User: The target is a phage tail protein from Betaproteobacteria, possibly a single domain of it: MSKKLLGRAFVRVNGNTLASLPGTAKLRIGGMARTPINGDSGYLGYTEKFVNSEISLEYAVDELTDPIALNDVKDAVVTFEADTGQVWVIRNATASGAEDNEVSSGEGKATIKFFGDAAQQV
The starting binder is a 90-residue minibinder: SEEEHLREELKEAKKNPKERSLIRTLIVLAAEYLRKNPSPKFAREVAEFLLKYVRKPNLLKFFAESIKDKKVREEIKKKVEEKIKEIENQ

In silico complex, binder last:
């Protein structure tokens, strides 16, 4: 039996859809990362640290696109909607800044990353 | 105002209840607004829409837990919990 796997994703910033290029949208869900701690007599346990979520994508650039405005996004809600039906939300999202927002001639595209709270499925 | 804008968009969404992506997006936006702005009347309006048109437990919980006003939050959480039990018993 074959199931539909995630192919397309739609990224929205405060409800506004970015024109993502196919296959470029990525979600790192964030949350607790754990590190095992071992002693000489065996496993002792683990430590935890929080890791922020991240959404990255490439988006199409035309005469109406404003990469500078997108680069200035702060305290936003960003959603990642999979074509399989799942939607993940990241809160307190902030664009990572100028180092990650590169506009490319020849391909009509730019890149962007958002960091935020651990993702929640809705 | 943002509240009035969302209210109008929800009113339009009622006309096309099959548009699940739009409804989900509007509920997420309304939840974010209500997390930052205590608005008891608006929260109840959105909850009425939510309980009628949304059957996904994760979205129901997400909305209810987002409400800043404690009294309204607990009122709506109770209704959401009852709705989820109904959904799970079908």
């Amino acid at each position: 039996m074959s199931k539909k796997l995630l192919g397309r994703a739609f990224v929205r910033v405060n409800g506004n859809t970015l024109a993502s290029l196919p296959g470029t949208a990525k979600l790192r869900i964030g949350g607790m990362a754990r590190t095992p701690i071992n002693g000489d007599s065996g496993y002792l346990g683990y430590t935890e640290k929080f890791v922020n979520s991240e959404i990255s994508l490439e988006y199409a650039v035309d005469e109406l696109t404003d990469p500078i405005a997108l680069n200035d996004v702060k305290d936003a809600v960003v959603t990642f909607e999979a074509d399989t039906g799942q939607v993940w939300v990241i809160r307190n999202a902030t664009a990572s800044g100028a180092e990650d927002n590169e506009v490319s001639s020849g391909e009509g595209k730019a890149t962007i990353k958002f960091f935020g709270d651990a993702a929640q499925q809705v | 105002s943002e509240e009035e804008h969302l209210r109008e968009e929800l009113k339009e969404a009622k006309k096309n209840p099959k548009e699940r992506s739009l409804i989900r997006t509007l509920i997420v936006l309304a939840a974010e607004y209500l997390r930052k702005n205590p608005s008891p009347k608006f929260a109840r309006e959105v909850a009425e829409f939510l309980l009628k048109y949304v059957r996904k437990p994760n979205l129901l919980k997400f909305f209810a837990e987002s409400i800043k006003d404690k009294k309204v939050r607990e009122e709506i959480k109770k209704k959401v919990e009852e709705k989820i039990k109904e959904i799970e018993n079908q």
Where do they meet?

Model: The binder's second and fourth helices lie against the target's strands and loops. The target offers nonpolar Val77, Val87, Val89 and Val122, along with charged Arg12, Asp75, Glu81 and Arg91. All structures and binding effects here are computed predictions, not laboratory measurements. Each variant is compared with the reference, the best design so far.

User: Is binding lost with Lys36Tyr?

Model: Yes, predicted binding declines. The binder's Lys36, in the second helix, forms a salt bridge with the target's Asp75. Tyrosine instead hydrogen-bonds to the target's Asn92, apparently a poor exchange for the charge pair.

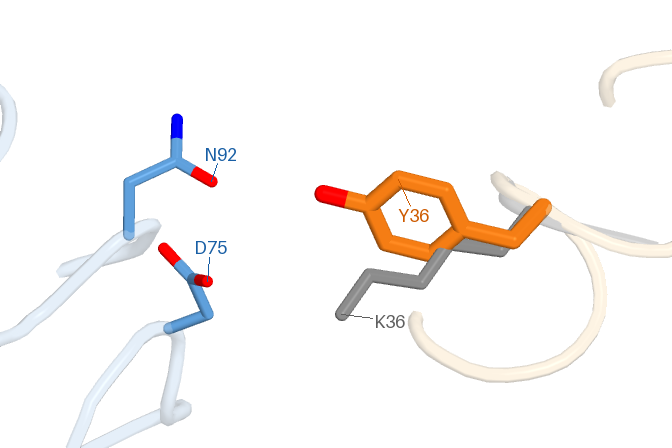
Lys36Tyr near Asp75 and Asn92, with the old side chain gray, the new one orange and target residues blue. Dashes in these pictures mark polar contacts in a single prediction; the text follows the consensus of the predictions, so the two can differ.

User: I'm worried Arg35Gln might wreck binding. Should I be?

Model: Yes, binding is predicted to worsen sharply. Arg35, also in the second helix, lies against the target's Arg91 despite their like charges and hydrogen-bonds to its Asn92. With the shorter glutamine, the binder has no reliable placement, so the new contacts are unknown.

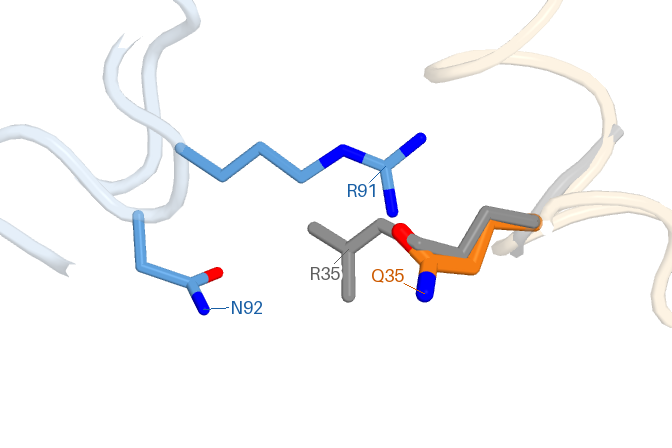
Arg35Gln beside the target's Arg91 and Asn92.

User: Is Arg35Leu tolerated without loss of affinity?

Model: No, much of the predicted affinity is lost. Leucine only grazes the target's Arg91 and cannot hydrogen-bond to Asn92. The binder's Lys36 gains a bond to the target's Asp75 backbone, but its Ser21 and Arg24 let go of the target's Arg12 and Val122, respectively. Arginine's reach and polar tip seem to outweigh any repulsion.

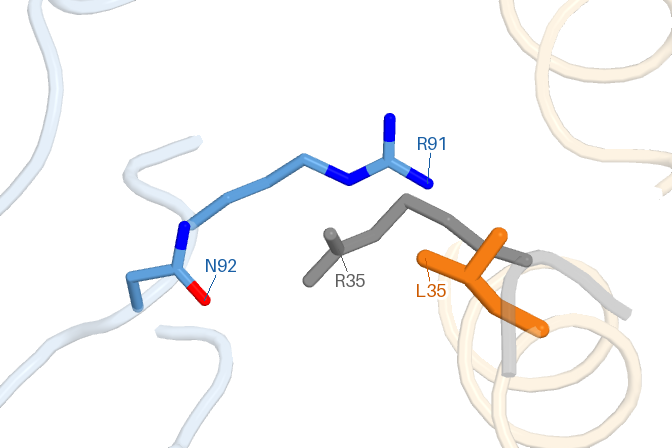
Arg35Leu with the target's Arg91 and Asn92.

User: Is Arg35Trp expected to be affinity-enhancing or affinity-reducing?

Model: It is expected to be strongly reducing, and the binder's position becomes uncertain. A rigid ring probably cannot copy the way arginine runs along the target's Arg91 to reach Asn92.

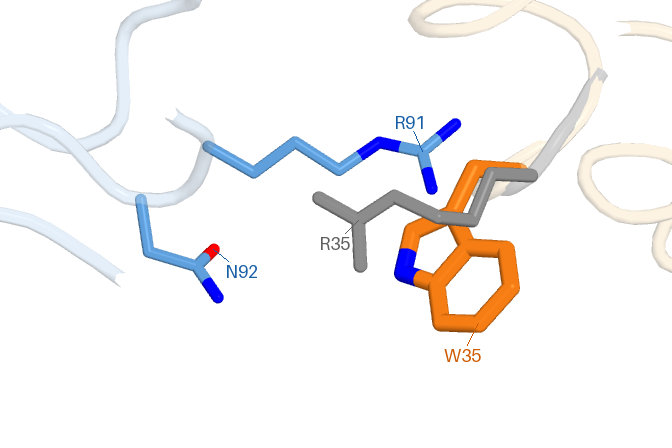
Arg35Trp laid onto the earlier design's pose, near the target's Arg91 and Asn92.

User: Can you tell me how binding shifts, if at all, with Arg24Val?

Model: It shifts upward in the prediction. Arg24, in the second helix, touches the target's Val87 and Val122 and hydrogen-bonds to its Gly85 backbone. Valine keeps only the Val87 contact, while the binder's Lys56 gains a hydrogen bond to the Val122 backbone. A compact nonpolar side chain may suit this patch and leave room for Lys56. This variant becomes the reference.

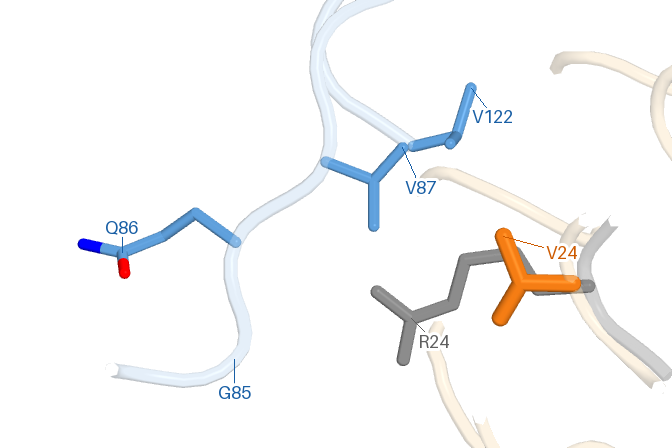
Arg24Val among the target's Gly85, Val87 and Val122.

User: Is binding lost with Glu32Gln?

Model: Yes, predicted binding falls steeply. Glu32, in the second helix, rests on the target's Val77 and forms a salt bridge with its Arg91. Glutamine keeps the Val77 contact but loses the bridge, and the binder's Arg35 loses its bond to the target's Asn92. Since the shape hardly changes, the missing charge is the likely cause.

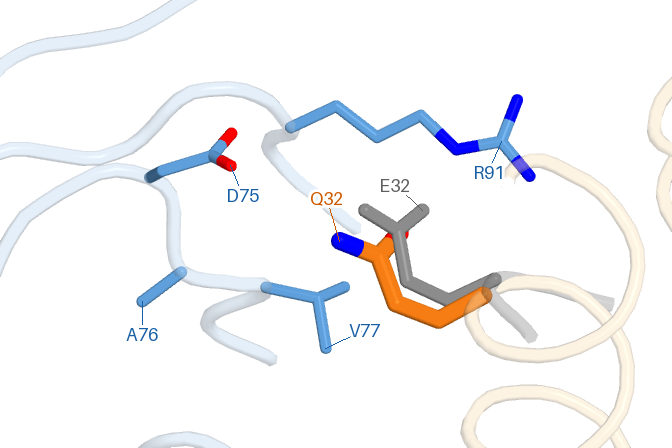
Glu32Gln near the target's Asp75, Val77 and Arg91.

User: I'm worried about Ser21Lys. Should I be?

Model: Yes, binding is predicted to worsen. Ser21, in the second helix, hydrogen-bonds to the target's Arg12 and Glu81, whereas lysine scarcely meets either. A small hydroxyl can serve both oppositely charged partners, while a long, positive side chain probably fits poorly beside Arg12.

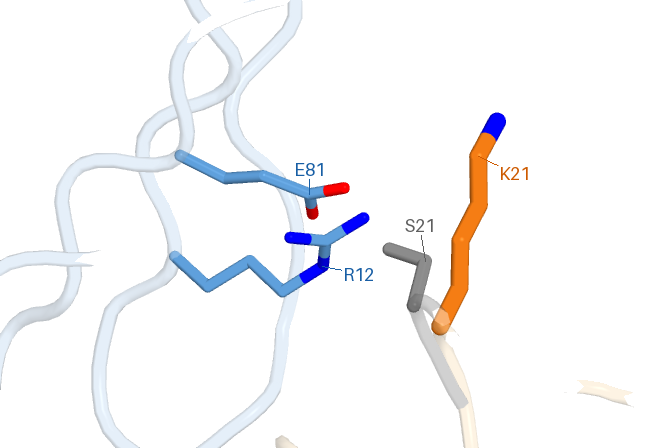
Ser21Lys next to the target's Arg12 and Glu81.

User: Is Leu59Trp tolerated without loss of affinity?

Model: No, predicted affinity drops a great deal. Leu59, in the fourth helix, sits against the target's Val122, as does tryptophan. The binder's Arg20 gains bonds to the target's Glu81 and Gly85, and its Thr25 touches Gly15. However, the binder's Ser21, Val28 and Arg35 lose their links to the target's Glu81, Val89 and Asn92, respectively. The larger ring may shift how the binder sits.

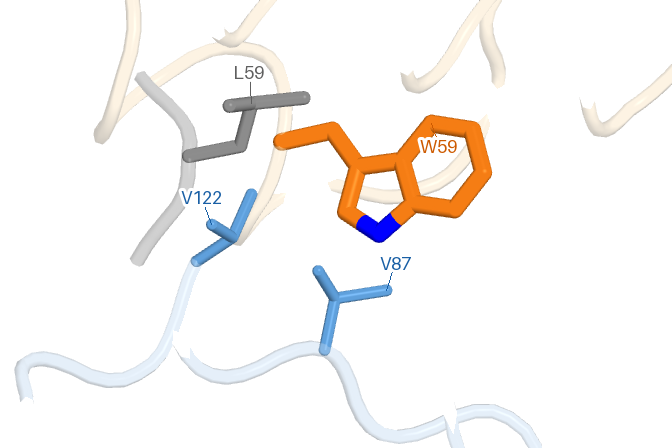
Leu59Trp by the target's Val87 and Val122.

User: Is Glu32Gly expected to enhance or reduce affinity?

Model: It is expected to reduce it greatly, and no dependable binding arrangement emerges. Glycine has no side chain to cover the target's Val77 or pair with its Arg91, and it may also loosen the helix.

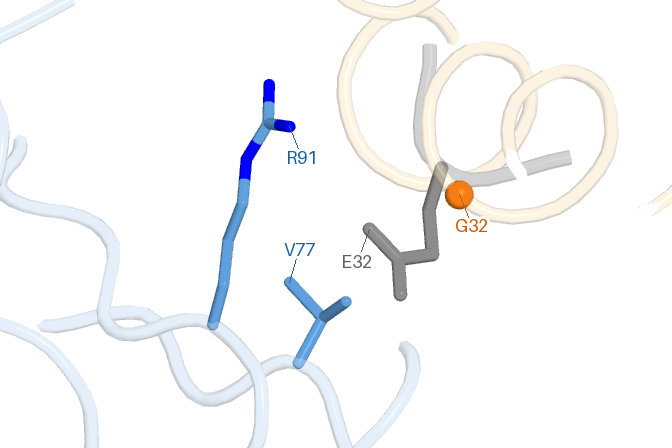
Glu32Gly opposite the target's Val77 and Arg91.

User: How does binding shift, if at all, with Leu59Lys?

Model: It shifts downward in the prediction. Lysine still touches the target's Val122, but the binder's Lys56 loses its bond to that residue, and its Ser21 loses the target's Glu81. The binder's Val28 replaces Glu32 against the target's Val77. A flexible, charged side chain seems to seat the binder less well than leucine.

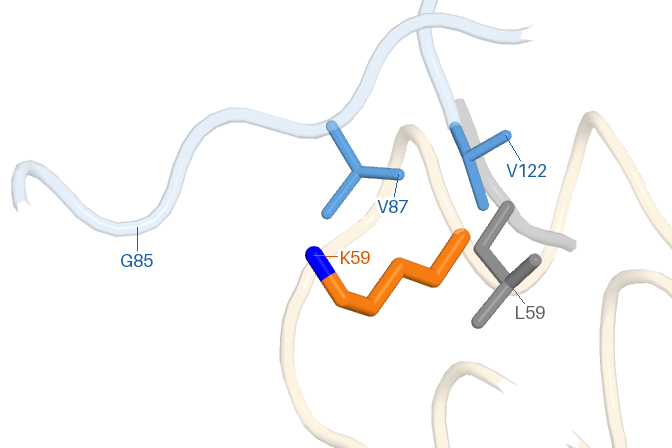
Leu59Lys near the target's Gly85, Val87 and Val122.

User: Is binding lost with Arg35Met?

Model: Yes, predicted binding declines severely, and the modelled placement cannot be trusted. Methionine is long and flexible but lacks arginine's charged, hydrogen-bonding tip, so length alone seems insufficient beside the target's Arg91 and Asn92.

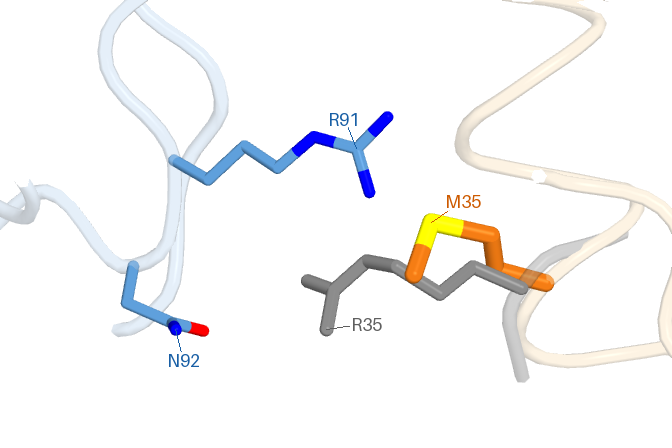
Arg35Met alongside the target's Arg91 and Asn92.

User: Might Leu59Glu wreck binding?

Model: Yes, binding is predicted to be much worse. Glutamate keeps leucine's contact with the target's Val122, but the binder's Val28 moves from the target's Val89 to Val77 and Thr79. The binder's Ser21 and Lys56 also lose their bonds to the target's Glu81 and Val122. A negative charge is probably a poor match for this nonpolar spot.

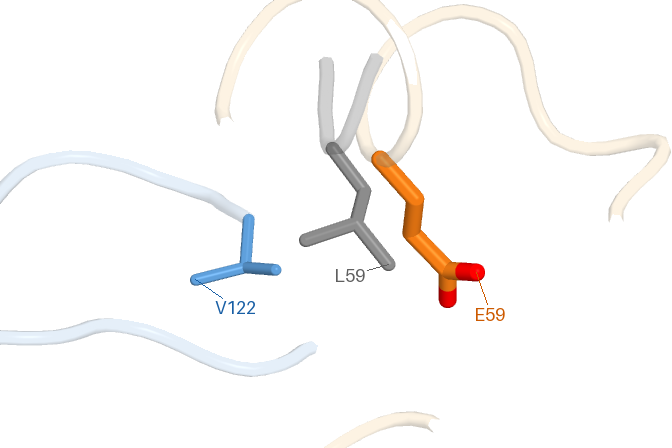
Leu59Glu against the target's Val122.

User: Is Lys56Arg tolerated without loss of affinity?

Model: Yes, and predicted affinity even improves. Lys56, in a binder loop, hydrogen-bonds to the target's Val122 backbone. Arginine keeps that bond and adds one to the Gly85 backbone, which the binder's Arg24 originally engaged. Its broad tip, with several hydrogen-bond donors, plausibly lets it span both. The reference now carries Arg24Val/Lys56Arg.

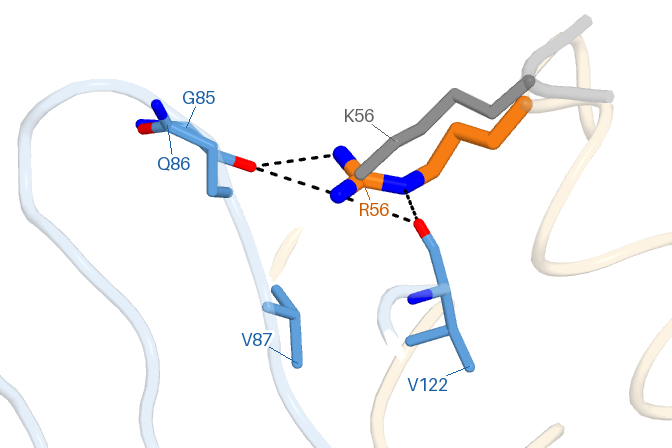
Lys56Arg with the target's Gly85, Val87 and Val122.

User: Is Phe62Leu expected to be affinity-enhancing or affinity-reducing?

Model: It is expected to be heavily reducing. Phe62, in the fourth helix, covers the target's Val89, Arg91, Gln120 and Val122, while leucine reaches only Arg91. The binder's Arg35 also loses the target's Arg91 and Asn92, and its Leu29 trades the target's Gly15 for Val77. New contacts from the binder's Arg56 and Asn58 to the target's Val122 and Gln121 apparently cannot replace the broad ring.

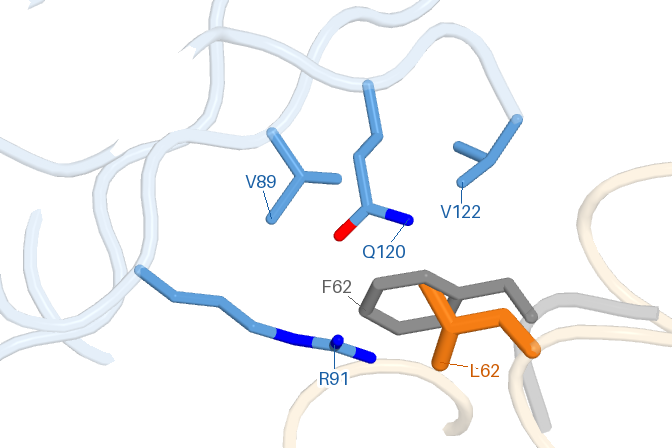
Phe62Leu amid the target's Val89, Arg91, Gln120 and Val122.

User: How does binding shift, if at all, with Glu32Phe?

Model: It shifts far downward in the prediction, leaving the binder's location in doubt. Phenylalanine might seem suited to the target's Val77, but like glutamine and glycine it cannot form glutamate's salt bridge with the target's Arg91.

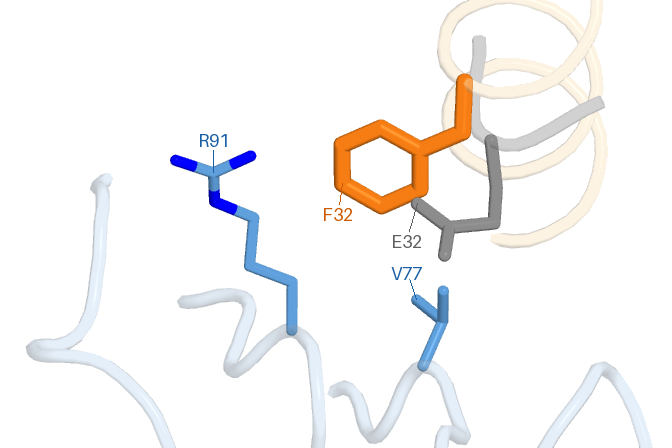
Glu32Phe facing the target's Val77 and Arg91.

User: Is binding lost with Leu59Met?

Model: Yes, predicted binding declines by a wide margin. Methionine still meets the target's Val122, and the binder's Arg20 picks up the target's Gly85. But the binder's Val28 slides from the target's Val89 to Val77, and its Ser21 and Arg35 lose their bonds to the target's Glu81 and Asn92. Methionine is nonpolar too, so leucine's particular shape may matter, though the Val122 contact itself does not explain the loss.

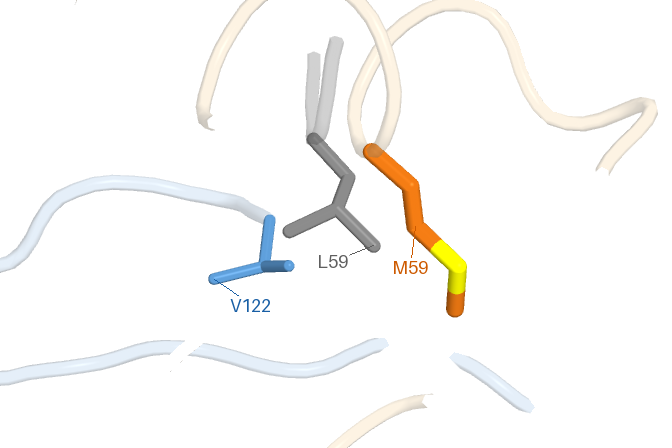
Leu59Met beside the target's Val122.

User: Which design is best overall?

Model: The Arg24Val/Lys56Arg design, which is predicted to bind far better than the start and has a confidently modelled interface. Its sequence is: SEEEHLREELKEAKKNPKERSLIVTLIVLAAEYLRKNPSPKFAREVAEFLLKYVRRPNLLKFFAESIKDKKVREEIKKKVEEKIKEIENQ

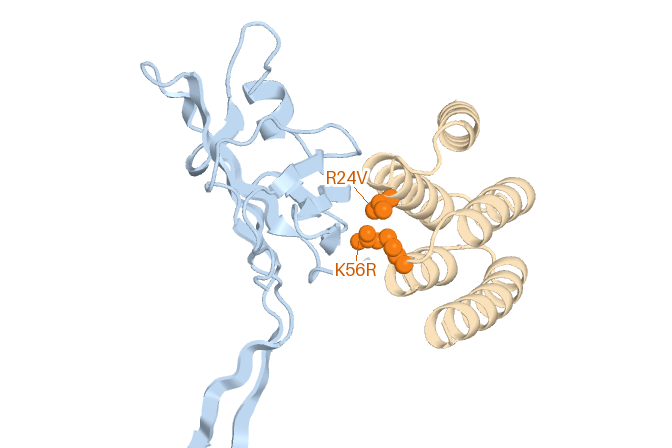
The whole final complex, with the target pale blue, the binder pale orange and the side chains that differ from the start as orange spheres.

User: What does this target want from a binder?

Model: Around the target's Arg91, the predictions favor a negative glutamate at binder position 32 for the salt bridge, an arginine at 35 that reaches Asn92, and a broad phenylalanine ring at 62 that extends to Val89, Gln120 and Val122.

At the target's Val87 and Val122, they favor a compact valine at binder position 24 and a branched leucine at 59, with arginine at 56 linking the Gly85 and Val122 backbones. They also prefer the binder's small, polar Ser21 by the target's Glu81, and its positive Lys36 over tyrosine. The binder's Val28, Leu29, Asn58 and Ser66 make contacts too, but no swap tests them.

The predictions argue against removing the charge at 32, shrinking the ring at 62, putting lysine at 21, or replacing Arg35 just because it neighbors another positive charge. They also disfavor bulkier, charged or more flexible side chains at 59, where keeping the local contact can still come with losses across the interface.